The target is a tyrosine recombinase domain-containing protein from Companilactobacillus, possibly just one domain of it.

Target sequence: MEEIVMKKIRTSNLTKYELEIIDNYARVYGSLANTAGLEVLLALYTGMRFKEISGLTWEDIDLVNNSVRIVSKVSTKKIPVDSMVMFKLEDLKKEQRINYAKHGYVPETNYVFINKRMHRPTVVSLEKFISDSLNTNQRVLFRTLRDSVKEIDGHENIKRV

The binder is an 83-residue minibinder that starts as: MGKLGLIPFETKELEKEKEELVKLLKKASRKIQRKARKVMLKVIKEYLKEVKKAGGDEKKLEKINRKYQAKGIREMLKFLRSS

Co-folded model of the target and the binder:
Amino acid sequence: MEEIVMKKIRTSNLTKYELEIIDNYARVYGSLANTAGLEVLLALYTGMRFKEISGLTWEDIDLVNNSVRIVSKVSTKKIPVDSMVMFKLEDLKKEQRINYAKHGYVPETNYVFINKRMHRPTVVSLEKFISDSLNTNQRVLFRTLRDSVKEIDGHENIKRV
Amino acid sequence: MGKLGLIPFETKELEKEKEELVKLLKKASRKIQRKARKVMLKVIKEYLKEVKKAGGDEKKLEKINRKYQAKGIREMLKFLRSS
């Protein structure tokens, strides 16, 4: 008889070391096969909410000027994004188009984040990616990732490339 | 590597090297920028192996971050200066 094991939810904000690990892990493992890594990476650099990330279309991505258009309840704005992250999005677009052609797939909406198996993102998949990156059995909420970045961005001595 | 500013730089010299890296990367062609990304990814993979061995020990993580922050910047500079 197998026991149902519930993951313990992490209650504290992520440390600067943990955020660095997540960022670097996502840079290596985010791909068409694992779009959760790209979604986490974008969240780290833009502070976007899950609904904003999952709703992104390729029309929102400016690969020439390295920016992302975000539509929120109160505004539409463009956020500049680090070129190394934008290269990963460009790679995703190219690989995704090839994968669509291979499978005869025509998406109803031109979403950015559709993975190799034609799955759309879930918040659970992003949270699993974060937990995997930290090699922890704790569940790390997506909100905790966002709150942790906001806390660090409030310190003037911490700069991003 | 990706968010190099999250961990304070060990020295002012490393800060200056990072500033030079940013300048060179901005001036580089997209082809060179992509090659530079591959150089950085190699360093990041080494970093992740060491992080896994550290098992969450903050003192070990601090040493790993200092080492690989410097290595990442310097490997990228070496590549860009030779390009």

The site is mostly helical. The binder's second helix lies along the target's Ile21, Asn24, Tyr25, Arg27 and Val28, and reaches its Met84, Phe87, Glu90 and Asp91. The binder's third helix meets target Tyr17, while its N-terminal loop lies near target Leu19, Asp23 and Arg160. All structures and outcomes here come from computer prediction rather than laboratory measurement.

## Mutant 1: Leu41 to isoleucine

Our model estimates that isoleucine in place of the binder's Leu41 diminishes binding. Leucine, on the second helix, rests against target Arg27 and Val28. Isoleucine keeps only Val28, and the binder shifts, perhaps because this side chain branches closer to the backbone. The starting design remains the current lead.

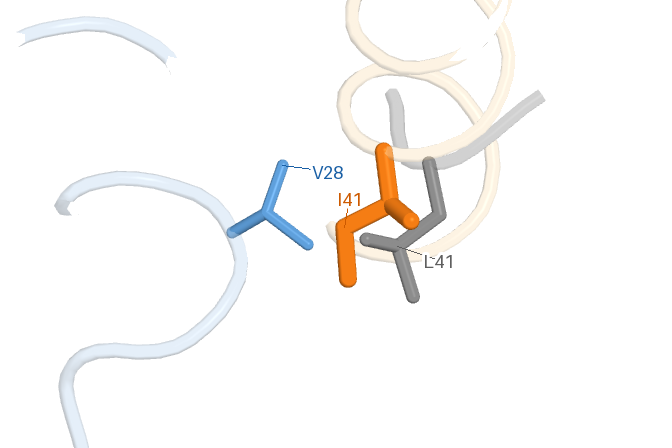
Isoleucine in place of Leu41 near target Val28, with the old binder overlaid on the new pose (old side chain gray, new orange, target blue). These views use one predicted model apiece and draw its polar contacts as dashes; the discussion ignores those that don't recur across predictions.

## Mutant 2: Leu41 to arginine

Arginine in place of Leu41 seems to diminish predicted affinity sharply. The model cannot place this mutant reliably, so its contacts are unknown. A positive charge plausibly fits badly between the target's nonpolar Val28 and positive Arg27. Leucine stays.

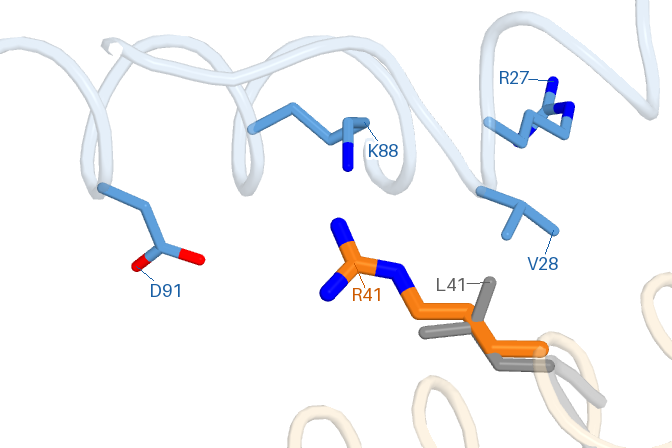
Arginine in place of Leu41, overlaid on the earlier pose near target Arg27, Val28, Lys88 and Asp91.

## Mutant 3: Lys3 to phenylalanine

With phenylalanine in place of Lys3, the predicted binding outlook is positive. In the binder's N-terminal loop, lysine touches target Asp23 and Arg160, whose positive charge it shares. Phenylalanine instead lies against target Arg27, and binder Gly2 gains a backbone hydrogen bond to target Glu20. Removing repulsion and giving arginine a flat neighbor probably both help seat the loop. This becomes the current lead.

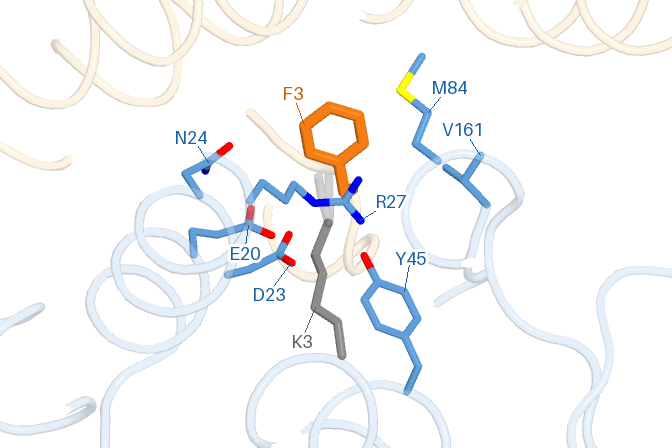
Phenylalanine in place of Lys3, with target Glu20, Asp23, Asn24 and Arg27 among the residues drawn.

## Mutant 4: Gln33 to lysine

With lysine in place of Gln33, modelled binding is probably improved. Both side chains touch target Phe87 from the second helix. Elsewhere, binder Met1 gains a backbone hydrogen bond to target Asn24, while binder Arg34 loses its salt bridge to target Glu90. Lysine may suit an aromatic ring near acidic residues, but the contacts offer no clear explanation. The current lead now carries Phe3 and Lys33.

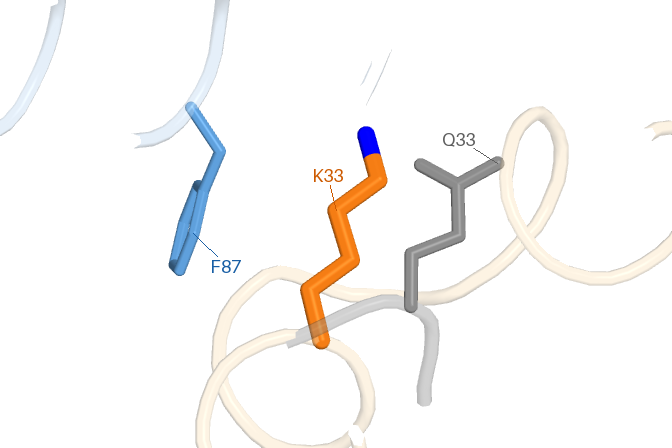
Lysine in place of Gln33 beside target Phe87.

## Mutant 5: Leu41 to isoleucine in the current lead

Isoleucine in place of Leu41 now leaves predicted binding essentially where it is. In this background leucine touches only target Val28, and isoleucine does the same. With no Arg27 contact to lose, the swap may cost less than before: a mutation's effect depends on its surroundings. Leucine is retained.

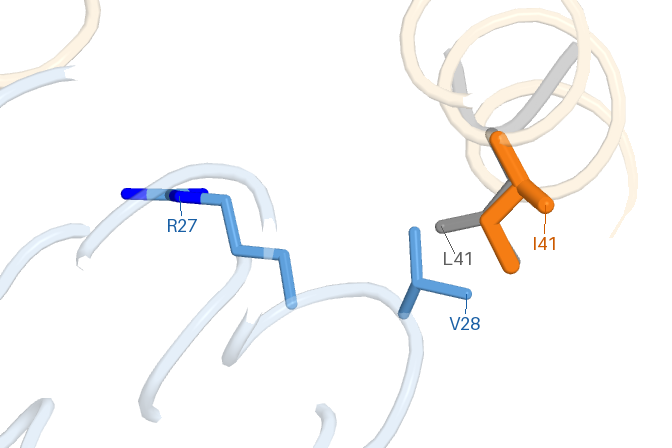
Isoleucine in place of Leu41 near target Arg27 and Val28.

## Mutant 6: Lys26 to arginine

Arginine in place of Lys26 is roughly neutral for computed binding. Lysine, on the first helix, only grazes target Ser83 and Val161, and arginine grazes Ser83 alone. Exchanging positive side chains at the rim apparently matters little, and the current lead stands.

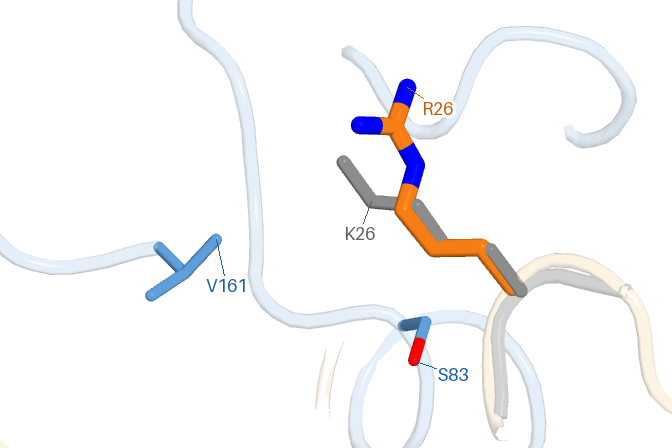
Arginine in place of Lys26 near target Ser83 and Val161.

## Mutant 7: Val22 to leucine

Our model estimates that leucine in place of Val22 hardly changes binding. Valine, also on the first helix, touches target Val161, whereas leucine finds no lasting partner. That small nonpolar contact appears dispensable. The mutation is not kept.

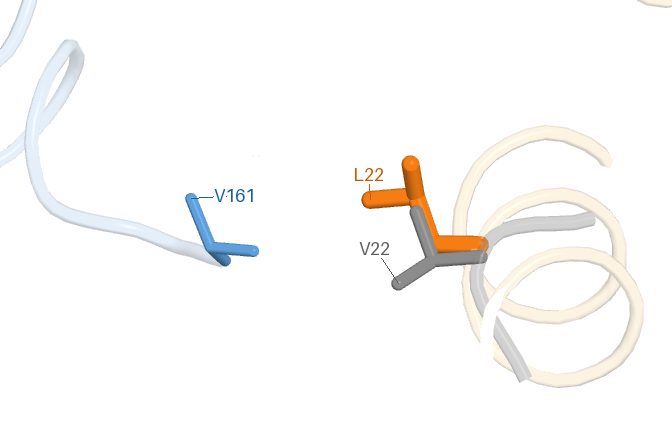
Leucine in place of Val22 near target Val161.

## Mutant 8: Leu4 to tyrosine

Tyrosine in place of Leu4 seems to cut predicted affinity severely. This loop leucine nestles among target Leu19, Glu20, Asp23, Leu44 and Tyr45. Tyrosine leaves that pocket and merely brushes target Asp82, Lys159 and Val161, while binder Phe3 loses target Arg27. The rigid ring probably does not fit, unsettling its neighbors too. Leucine stays.

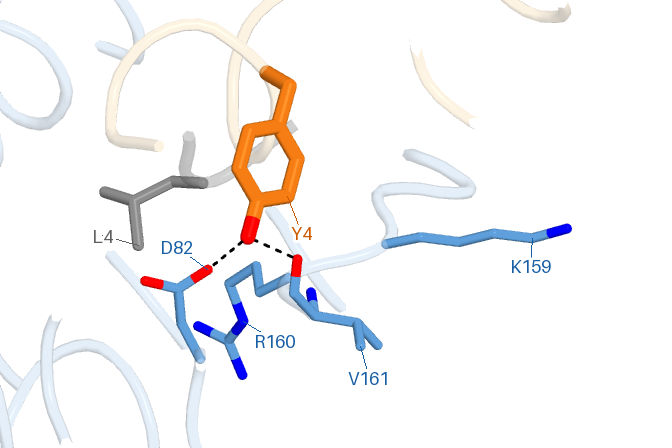
Tyrosine in place of Leu4 near target Asp82, Lys159, Arg160 and Val161, with the old binder overlaid on the new pose.

## Mutant 9: Glu58 to serine

For serine in place of Glu58, the predicted outlook is negative. Glutamate, on the third helix, lies against target Tyr17. Serine makes no stable target contact, and binder Leu61 loses Tyr17 as well. Since glutamate forms no salt bridge to the target, its reach may matter more than its charge. The current lead is unchanged.

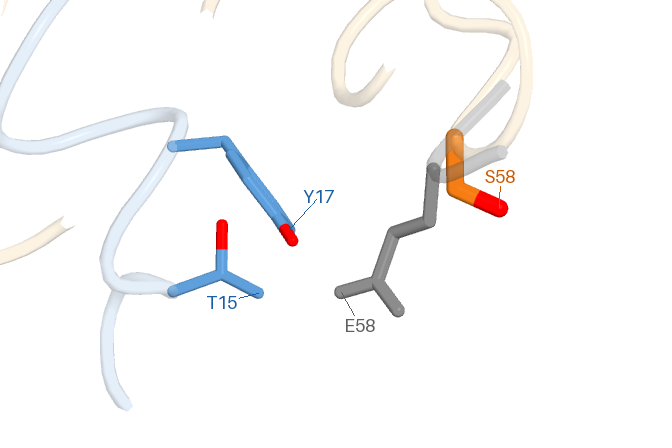
Serine in place of Glu58 near target Thr15 and Tyr17.

## Mutant 10: Gly2 to histidine

With histidine in place of Gly2, binding would probably be compromised, according to the model. Glycine's backbone hydrogen-bonds to target Glu20. Histidine hardly reaches that residue, and binder Phe3 also loses its backbone bond to it. The loop may need glycine's small size or flexibility to approach closely, and glycine is kept.

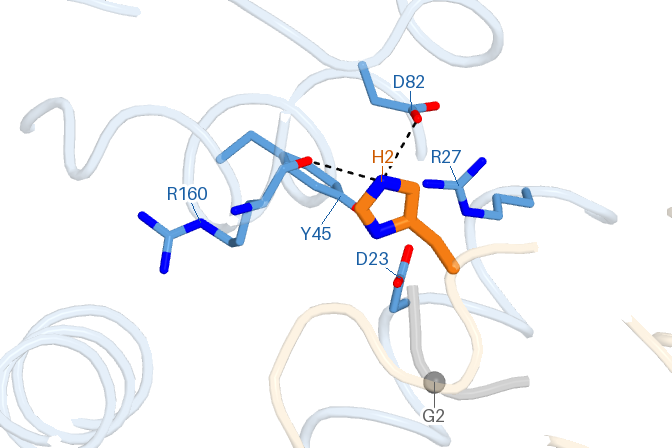
Histidine in place of Gly2 near target Asp23, Arg27 and Tyr45, with the old binder overlaid on the new pose.

## Mutant 11: Lys26 to glutamate

Glutamate in place of Lys26 moves predicted binding very little. Like lysine, it skims target Ser83 and Val161, and it also brushes target Asn66. With either charge tolerated, this position looks peripheral. Lysine remains.

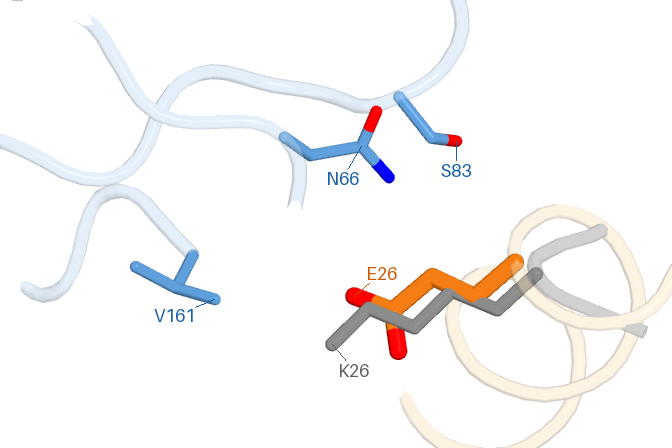
Glutamate in place of Lys26 near target Asn66, Ser83 and Val161.

## Mutant 12: Phe3 to lysine

Lysine in place of Phe3 is strongly unfavorable for computed binding. In the current lead, phenylalanine touches target Asn24 and Arg27, and its backbone bonds to target Glu20. Lysine holds none of these. The binder shifts, its Met1 and Gly2 lose their backbone bonds, and its Leu4 leaves target Leu19. The ring thus seems to anchor the loop, something Lys33 cannot make up for. Phenylalanine stays.

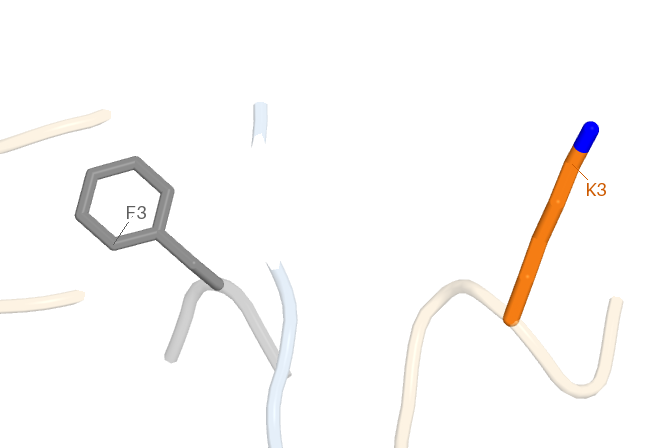
Lysine in place of Phe3, with the old binder overlaid on the new pose and no target residue close enough to draw.

## Mutant 13: Met1 to isoleucine

Our model estimates that isoleucine in place of Met1 leaves binding about the same. Both hydrogen-bond to target Asn24 through the backbone, which may be why the side chain matters little. Some neighboring loop contacts drop away without evident cost. The current lead stands.

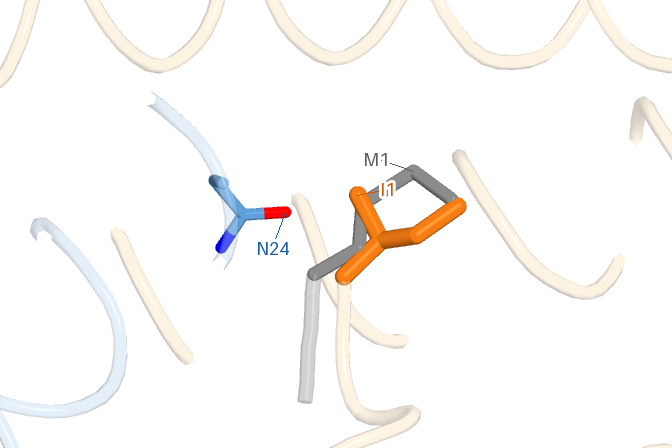
Isoleucine in place of Met1 beside target Asn24.

## Mutant 14: Leu41 to threonine

Threonine in place of Leu41 seems to leave predicted affinity intact. Though smaller and more polar, it still touches target Val28. In this background, a modest uncharged side chain apparently suffices. The mutation is not carried forward.

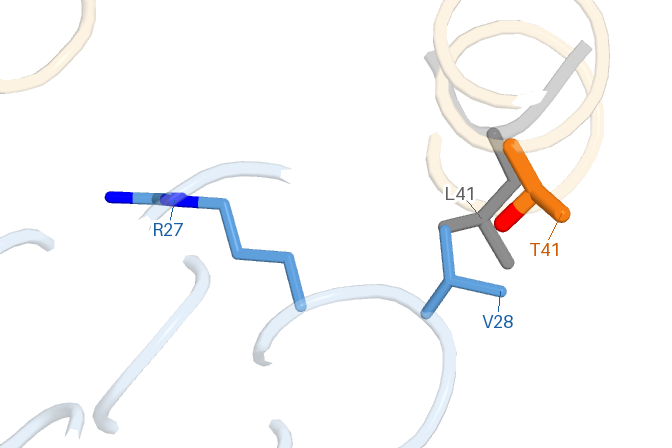
Threonine in place of Leu41 near target Arg27 and Val28.

## Mutant 15: Ile44 to leucine

For leucine in place of Ile44, the predicted outlook is neutral. From the second helix, both cover target Asn24, Arg27 and Val28, suggesting that this surface accepts either nonpolar shape. Isoleucine stays.

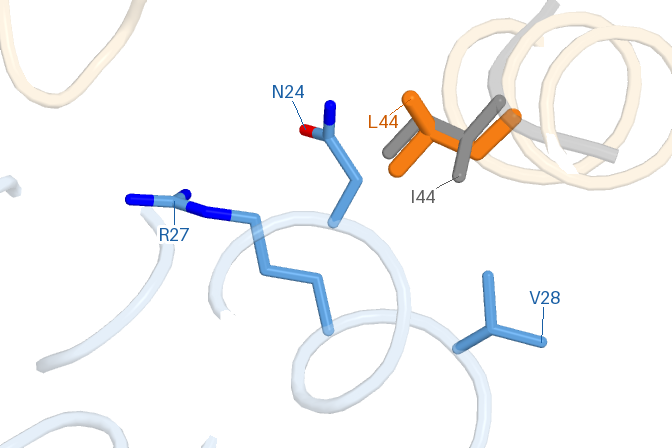
Leucine in place of Ile44 against target Asn24, Arg27 and Val28.

## Mutant 16: Leu4 to tryptophan

With tryptophan in place of Leu4, modelled binding is probably weakened. It abandons leucine's contacts with target Leu19, Glu20, Leu44 and Tyr45, lying instead against target Asp23 and Arg27 and hydrogen-bonding to Asn24. Binder Phe3 loses its hold on target Asn24 and Arg27. These substitute contacts may explain why tryptophan costs less than tyrosine, but neither ring occupies the pocket. Leucine is kept.

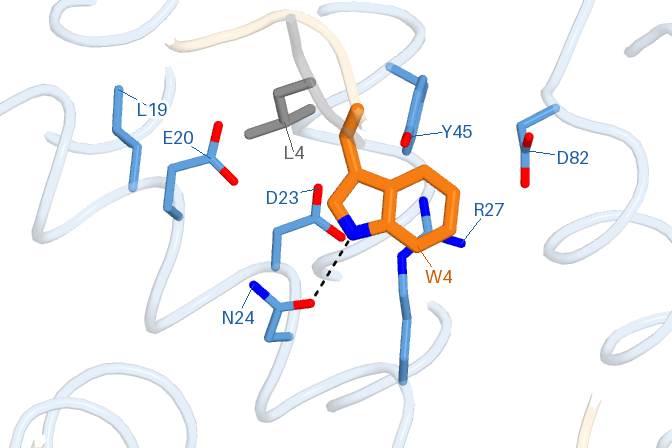
Tryptophan in place of Leu4, with target Leu19, Asp23, Asn24, Arg27 and Tyr45 among the residues drawn.

## What this target wants

The best design is mutant 4, which carries Phe3 and Lys33, has a confidently modelled interface and is predicted to bind better than the start.

Final sequence: MGFLGLIPFETKELEKEKEELVKLLKKASRKIKRKARKVMLKVIKEYLKEVKKAGGDEKKLEKINRKYQAKGIREMLKFLRSS

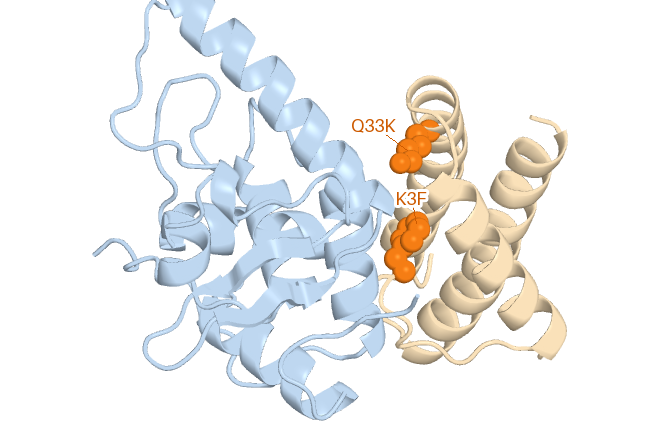
The final complex, with the target pale blue, the binder pale orange and the side chains that differ from the start as orange spheres.

Above all, the predictions favor a well-seated N-terminal loop on the binder: glycine at position 2 bonding to target Glu20, phenylalanine at 3 against target Asn24 and Arg27, and leucine at 4 in the pocket by target Leu19, Leu44 and Tyr45. They also prefer lysine to glutamine at 33, beside target Phe87, and glutamate to serine at 58, against target Tyr17.

Compact uncharged side chains at binder positions 41 and 44 suit the surface around target Val28. Binder Arg30 and Arg37 form salt bridges with the target's acidic Glu90 and Asp91 patch, though neither arginine is tested by mutation. Binder positions 1, 22 and 26 tolerate the changes tried.

The predictions argue against histidine at binder position 2, lysine at 3, bulky aromatic rings at 4, arginine at 41 and a short side chain such as serine at 58.